# Reading the interface of a minibinder for a folate pathway enzyme

The target is 2-amino-4-hydroxy-6-hydroxymethyldihydropteridine pyrophosphokinase from Flavobacteriales, possibly one domain of the full protein. The binder has 65 residues.

Target sequence: MLYNHVVLLLGTNVGDKKKNIENAHVALYSVGLLIENHTIVLENQPVEFTSENLFFNQIIEAKTSLSPIELLKKIKKIEQDMGRKYAKPLDGEIYTDRLIDIDILYYNRINYVSKDLVIPHPRAFTRKFVLDLLSML

Starting design: QYFHVDFFTLEELRQKFNEALAEYEKLTGGKAKKKVKDFKYYYEKFKNNAIKLWFLLQIVKSYIQ

Folding the sequences together gives this model.
């Protein structure tokens, strides 16, 4: 059985952020990812300041038999399902289809560029916190 | 619609990283000292892990062009 090494960046800025991360782990496990390691959850809320746009981020390291495209499809469904599950039904409309962002940082030593998927992730390069989290694994 | 697989050894990746960092230093005329220091810091963290070092190399290359 062939397993691929994948590294994912989880992010959330609405709702119960810690619970969102936990639910993402469960969902990723349920689609067959073997989560081997994860970082702490990084918070950027200083105790003495009012926080707005606070993100919780975590990097996870996993094995998968899914191809890059199959993995993307599973991730997109998880993001949609979690958004629908936690949407407020005040007016019966889906307010948001995402409470969680799950980005593929890299998949093994491949470079892949298509309309829907770019690996390694195109914007992770500019984020120092991503390298800091990755160094904790 | 672009696909490429990289099979460099760890030693080759270390060499490629040092070359890429040197090129970045030259292109910036020594004015990006903080960024260079950051790259060297992460190199020490990743230099024994081929996949992480490969990822760092892609990052440095993106700053060159």
């Amino acid at each position: 059985m062939l397993y691929n090494h994948v590294v994912l960046l989880l992010g959330t800025n609405v709702g119960d952020k810690k619970k969102n991360i936990e639910n993402a782990h469960v969902a990723l496990y349920s689609v067959g990812l073997l989560i081997e390691n994860h970082t702490i959850v990084l918070e950027n809320q200083p105790v003495e300041f009012t926080s707005e746009n606070l993100f919780f981020n975590q990097i996870i390291e996993a094995k998968t038999s899914l191809s890059p495209i199959e993995l993307l499809k599973k991730i997109k469904k998880i993001e949609q399902d979690m958004g629908r599950k936690y949407a407020k039904p005040l007016d019966g409309e889906i307010y948001t289809d995402r409470l969680i962002d799950i980005d593929i940082l890299y998949y093994n030593r491949i470079n892949y560029v298509s309309k829907d998927l770019v690996i390694p992730h195109p914007r992770a390069f500019t984020r120092k916190f991503v390298l800091d989290l990755l160094s904790m694994l | 619609q672009y696909f490429h697989v990289d099979f460099f050894t760890l030693e080759e990746l270390r060499q490629k990283f040092n070359e890429a960092l040197a090129e970045y230093e030259k292109l910036t005329g020594g004015k990006a000292k903080k960024k260079v220091k950051d790259f060297k810091y992460y190199y020490e963290k990743f230099k024994n892990n081929a996949i992480k070092l490969w990822f760092l190399l892609q990052i440095v290359k993106s700053y060159i062009q």

All structures and binding outcomes here are computed, and none has been measured.

The starting design sits on the target in three ways. Its first strand and the following loop form backbone hydrogen bonds with target R109, N111 and V113. Its second helix places Y42, K45 and F46 against the target helix running through K128 to S135. Its third helix, including W54, F55 and I59, covers a largely hydrophobic surface around target Y106, P120 and F125.

Each mutant is made from the working design, the best so far, and compared with it.

## 1. F46R and I51F

Binder F46 rests on target L134 and S135, and binder I51 on target H5 and Y106. With both changed, predicted affinity falls sharply, and the starting design stays. The mutant has no reliable bound pose to inspect. A charge beside leucine or a crowded ring at position 51 could each be responsible.

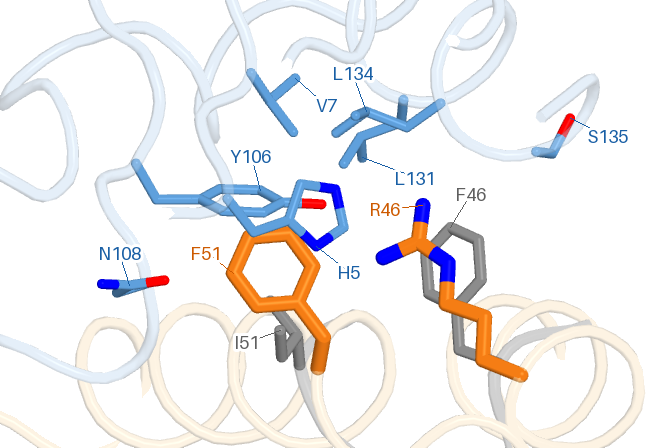
F46R and I51F near target H5, Y106, L134 and S135, with old side chains gray, new ones orange and target residues blue. Throughout, dashed lines are the polar contacts of just the one model drawn; the text counts only contacts that most of the models share.

## 2. Y2K, F8L and Q58E

Binder Y2 pairs with and leans on target V113, F8 has a backbone hydrogen bond to target R109, and Q58 lies against target P120. The changes are expected to enhance affinity greatly, and this mutant becomes the working design.

All three new residues keep the old contacts. Meanwhile, unchanged binder D6 settles against target R109 and forms a salt bridge. That charge pair may explain the gain, though no single change can be credited.

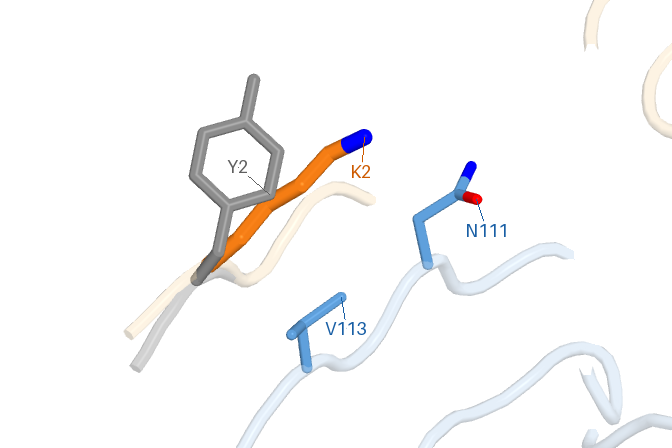
Y2K beside target N111 and V113.

## 3. F3L and V5W

On the binder strand, F3 touches target I110 and Y112, and V5 touches target I110. Computed binding goes down steeply, so the changes are dropped.

L3 keeps both partners and W5 additionally reaches target N108, but binder D6 loses its salt bridge and K2 its packing on target V113. The bulky indole may disturb how the strand lies.

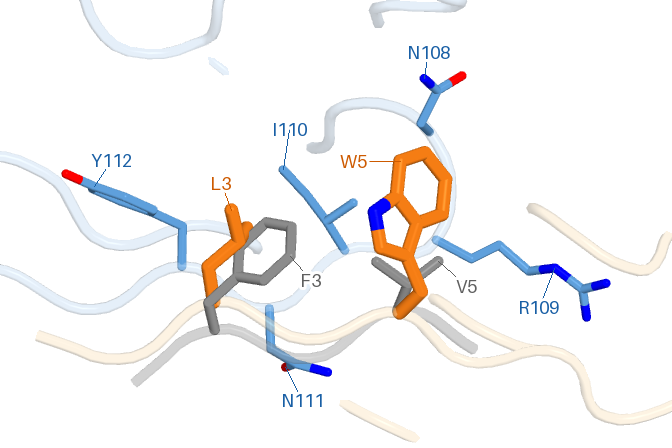
F3L and V5W among target N108, R109, I110, N111 and Y112.

## 4. Y42F and E58A

Binder Y42 hydrogen-bonds to target K128 and D132 while resting on L131 and D132. Binder E58 touches target P120. This mutant ranks far lower and is set aside.

F42 still packs in place but, lacking a hydroxyl, makes neither hydrogen bond. A58 has no lasting contact, and the binder's D6 salt bridge disappears. Lost polar interactions are a likely cost.

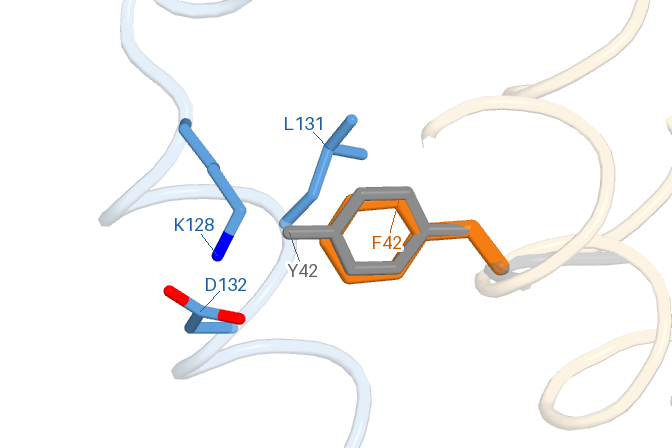
Y42F with target K128, L131 and D132.

## 5. H4S and I51N

Binder H4 pairs through its backbone with target N111, and I51 contacts target H5, Y106 and R109. Predicted affinity rises, and both changes enter the working design.

S4 preserves the pairing, which needs no particular side chain, while N51 touches only target Y106. The contacts do not explain the gain, although a small polar residue may suit the partly polar surroundings of position 51.

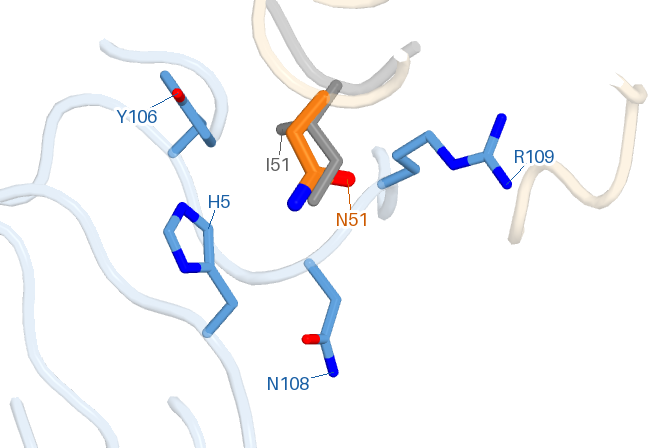
I51N near target H5, Y106, N108 and R109.

## 6. F55Y and E58P

Binder F55 sits among target Y106, P120, A124 and L134. Binder E58 now hydrogen-bonds to target N111 as well as touching P120. The pair is predicted to be very harmful and is not kept.

Y55 shifts toward target V7 and Y106 and hydrogen-bonds to H5, leaving its other partners. P58 loses steady contact, and the binder's D6 salt bridge breaks. The hydroxyl may draw the ring out of its hydrophobic site, and proline probably strains the helix.

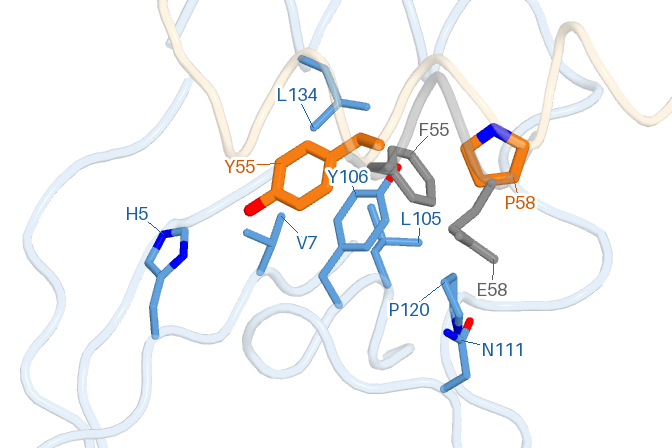
F55Y and E58P with target H5, V7, Y106, N111, P120 and L134.

## 7. K2L and W54I

Binder K2 pairs with target V113, and W54 spans target R109, I110 and P120. Computed binding drops a long way, leaving the working design as it was.

L2 loses the pairing and only grazes target N111 and Y112. I54 retains just target R109, and binder F55 slides from target Y106 toward F125, V130 and L131. Isoleucine seems too small to replace the broad indole, though the loosened strand may matter too.

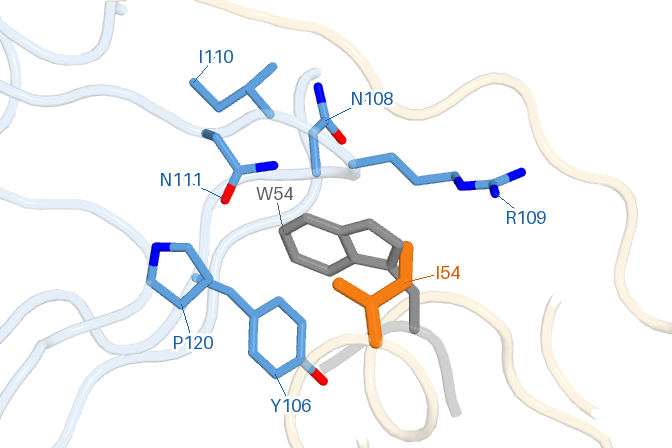
W54I near target R109, I110 and P120.

## 8. K45Q and F55I

Binder K45 lies on target S135, and F55 contacts target Y106, P120, A124 and L134. The mutant ranks higher and takes over as the working design.

Q45 stays on target S135. I55 keeps target Y106 and P120, exchanging A124 and L134 for F125. A compact branched side chain may fit here better than a ring, but removing the charge at position 45 could also contribute.

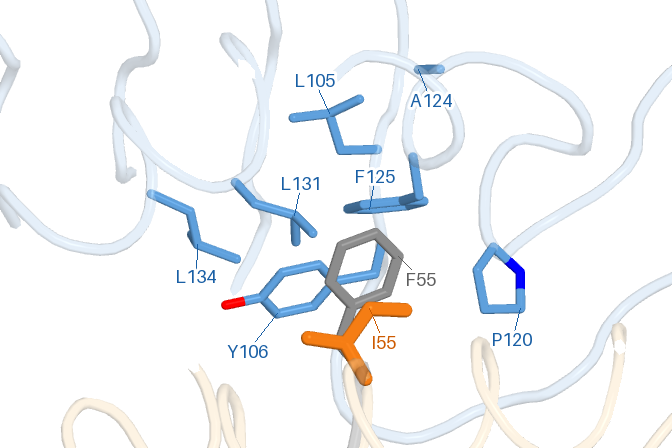
F55I among target Y106, P120, A124, F125 and L134.

## 9. I59G and Y63K

Binder I59 rests on target F125, while Y63 only brushes target T126. These changes are expected to reduce affinity and are discarded.

K63 packs against target T126, but G59 hardly reaches F125. Glycine removes a hydrophobic contact and tends to destabilize helices, which probably outweighs the added contact.

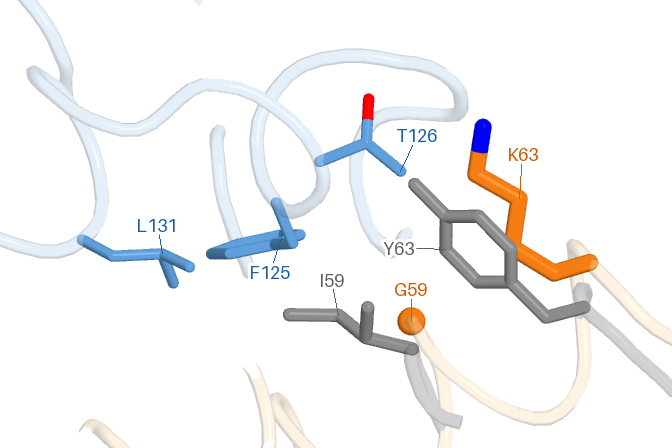
I59G and Y63K beside target F125, T126 and L131.

## 10. F7Y and I59G

Binder F7 makes only glancing contact with target R109, and I59 lies against target F125. Predicted affinity falls substantially, so neither change stays.

Y7 remains peripheral, and G59 again nearly loses target F125. Binder E58 also loses its hydrogen bond to target N111, and K52 its packing on target L134. The missing isoleucine is a plausible cause, though the contacts do not clearly explain the steeper fall.

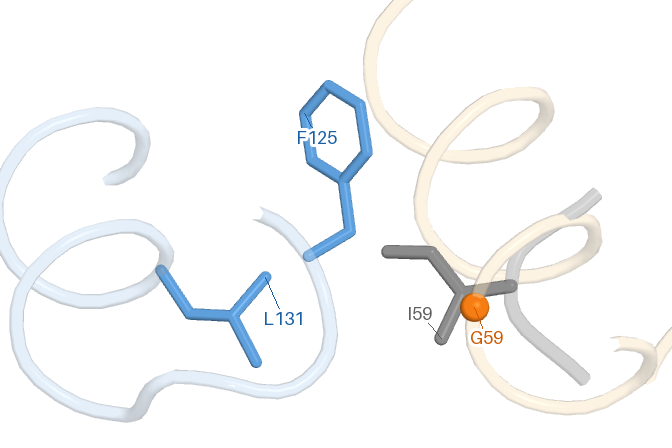
I59G with target F125 and L131.

## 11. A50S and I55F

Binder A50 skims target R109, and I55 contacts target Y106, P120 and F125. The mutant ranks much lower, and the working design stands.

No dependable pose emerges. Restoring the ring at position 55 may undo a better fit, while serine favors a helix less than alanine does.

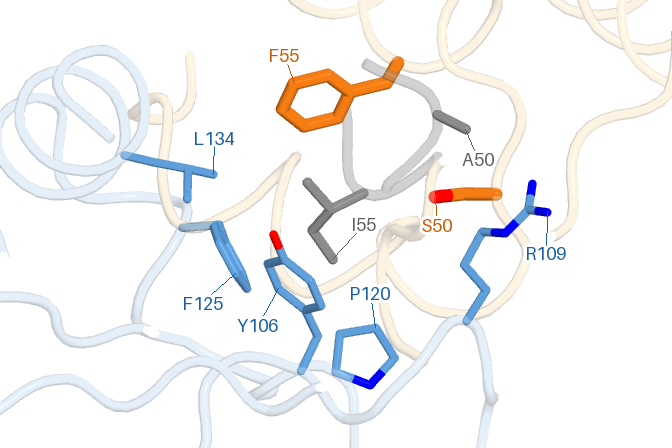
I55F and A50S, laid onto the earlier design's pose, near target Y106, R109, P120, F125 and L134.

## 12. A50G and Y63D

Binder A50 and Y63 lightly touch target R109 and T126, respectively. Changing them is predicted to be severely harmful, and the mutant is dropped.

Its placement on the target is uncertain, and such faint original contacts cannot explain the loss. Glycine and aspartate are both poor helix formers, so the third helix itself may suffer.

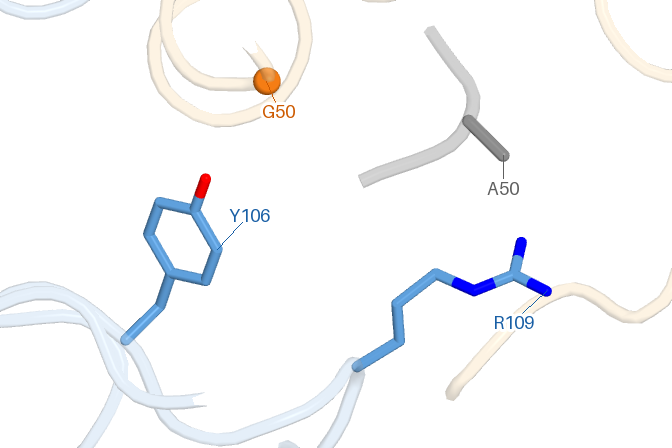
A50G, laid onto the earlier design's pose, near target Y106 and R109.

## 13. E11D, N49D and I59G

Binder E11 and N49 have no stable target contacts, whereas I59 covers target F125. Computed binding goes down, and the changes are not carried forward.

Neither aspartate engages the target, and G59 loses contact. Binder L56 picks up target L131, apparently without compensating. Every mutant carrying I59G has fared worse, which implicates glycine, although it never appears alone.

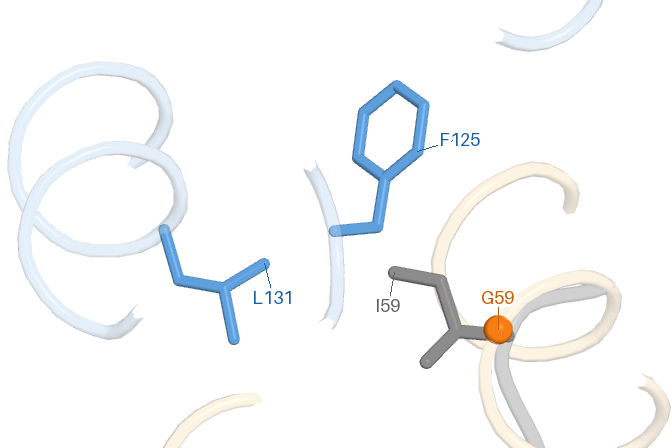
I59G near target F125 and L131.

## 14. Y42I and W54F

Binder Y42 hydrogen-bonds to target K128 and D132, and W54 bridges target R109, I110 and P120. This pair is expected to reduce affinity greatly and is left behind.

I42 touches only target L131, and F54 no longer reaches target P120. Hydrophobicity alone seems insufficient: these sites appear to use tyrosine's hydroxyl and tryptophan's reach.

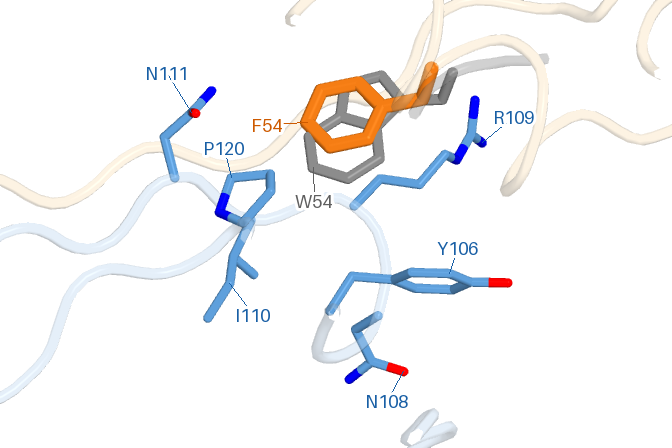
W54F beside target R109, I110 and P120.

## 15. F3Y, D6S and W54M

Binder F3 touches target I110, D6 has a backbone pairing and salt bridge with target R109, and W54 covers target R109, I110 and P120. Predicted affinity falls heavily, so the working design is retained.

Y3 adds target Y112. S6 keeps the pairing but cannot form a salt bridge, and M54 scarcely meets target R109. Losing both the charge and the indole around this arginine probably outweighs the addition.

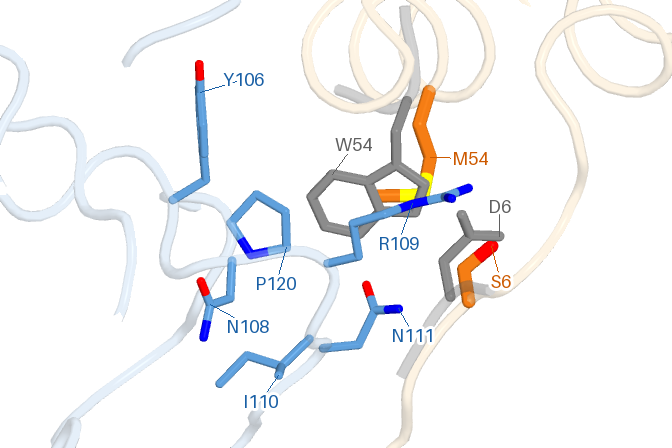
W54M and D6S around target R109, I110 and P120.

## 16. I55F and E58Q

Binder I55 contacts target Y106, P120 and F125, and E58 hydrogen-bonds to target N111. With both starting residues restored, the mutant ranks far lower and is not adopted.

F55 trades target P120 for L134, while Q58 touches P120 but loses the N111 bond. The binder's D6 salt bridge and Y42 bond to target K128 also vanish, suggesting that these changes shift the wider interface.

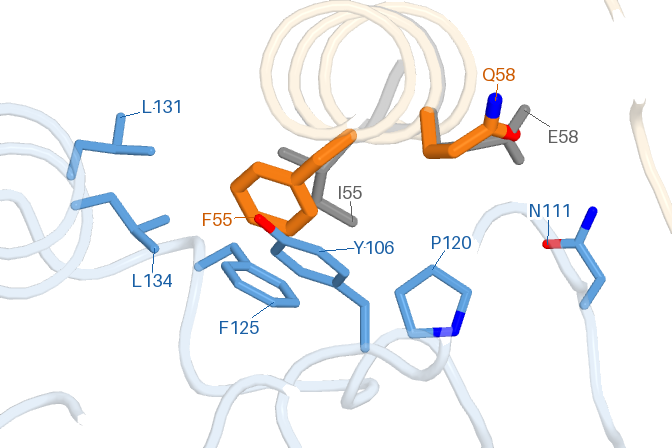
I55F and E58Q with target Y106, N111, P120, F125 and L134.

## 17. F46T and Y63H

Binder F46 lies on target L134 and S135, and Y63 grazes target T126. Computed binding goes down markedly, and the changes are discarded.

T46 has no persistent contact, and H63 only brushes target F125. Binder K52 also loses its hold on target L134. Threonine is probably too short to cover this patch.

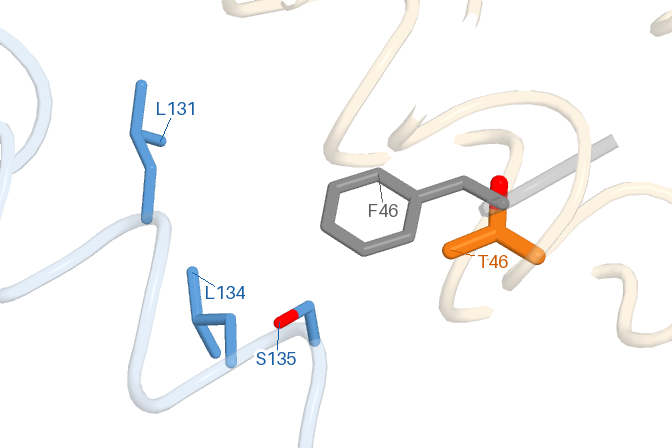
F46T near target L131, L134 and S135.

## 18. L13E and Q45E

Binder L13 lightly contacts target R109, and Q45 rests on target S135. The changes are predicted to be harmful, so the working design continues.

E45 stays on target S135 and E13 forms a salt bridge with target R109, but binder K2 and S4 lose their backbone pairing. The new charge pair may come at the expense of strand alignment.

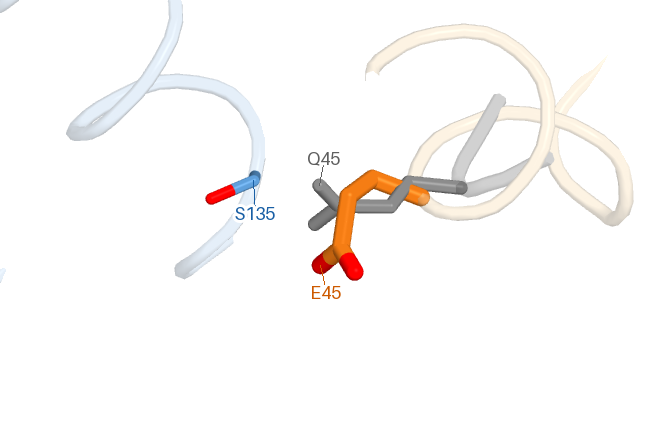
Q45E beside target S135.

## 19. Y42R and F46Y

Binder Y42 engages target K128, L131 and D132, while F46 covers target L134 and S135. Predicted affinity falls sharply, and neither change is kept.

R42 moves to target S135, hydrogen-bonding to its backbone, and Y46 bonds to the backbone of target L137. These bonds seem a poor exchange for the original contacts, including packing on the two leucines.

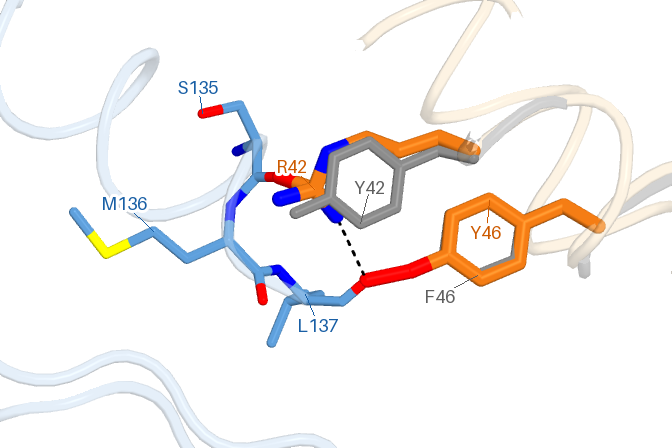
Y42R and F46Y, with the old binder laid onto the new pose, near target S135, M136 and L137.

## The final design

The best design overall is mutant 8, carrying Y2K, H4S, F8L, K45Q, I51N, F55I and Q58E. It ranks far higher than the start, with a confidently predicted interface.

Final design: QKFSVDFLTLEELRQKFNEALAEYEKLTGGKAKKKVKDFKYYYEQFKNNANKLWILLEIVKSYIQ

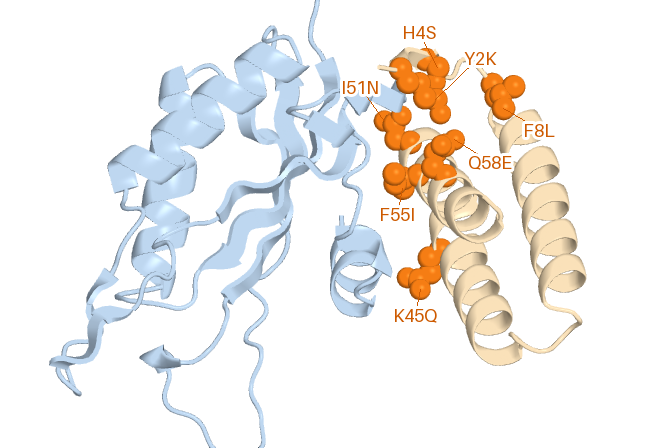
The final complex, with the target pale blue, the binder pale orange and side chains differing from the start as orange spheres.

## What this target wants

Because changes came in groups, these preferences are inferences. The predictions favor a binder strand whose positions 2, 4 and 6 pair with target V113, N111 and R109. F3 and V5 rest on target I110, and D6 supplies a negative charge for R109.

On the binder's second helix, they favor tyrosine at 42 to hydrogen-bond with target K128 and D132, neutral glutamine at 45, and phenylalanine at 46 over target L134 and S135.

On the third helix, they favor tryptophan at 54 across target R109, I110 and P120, isoleucine at 55 and 59 against target F125, and glutamate at 58 to bond with target N111. Binder K52 holds target L134 and L137, and position 51 accepts a small polar residue.

The predictions argue against smaller residues at binder position 54, rings at 55, replacing Y42 or F46, and glycine or proline in the third helix. They also disfavor new contacts gained at the cost of strand pairing or the binder's D6 salt bridge.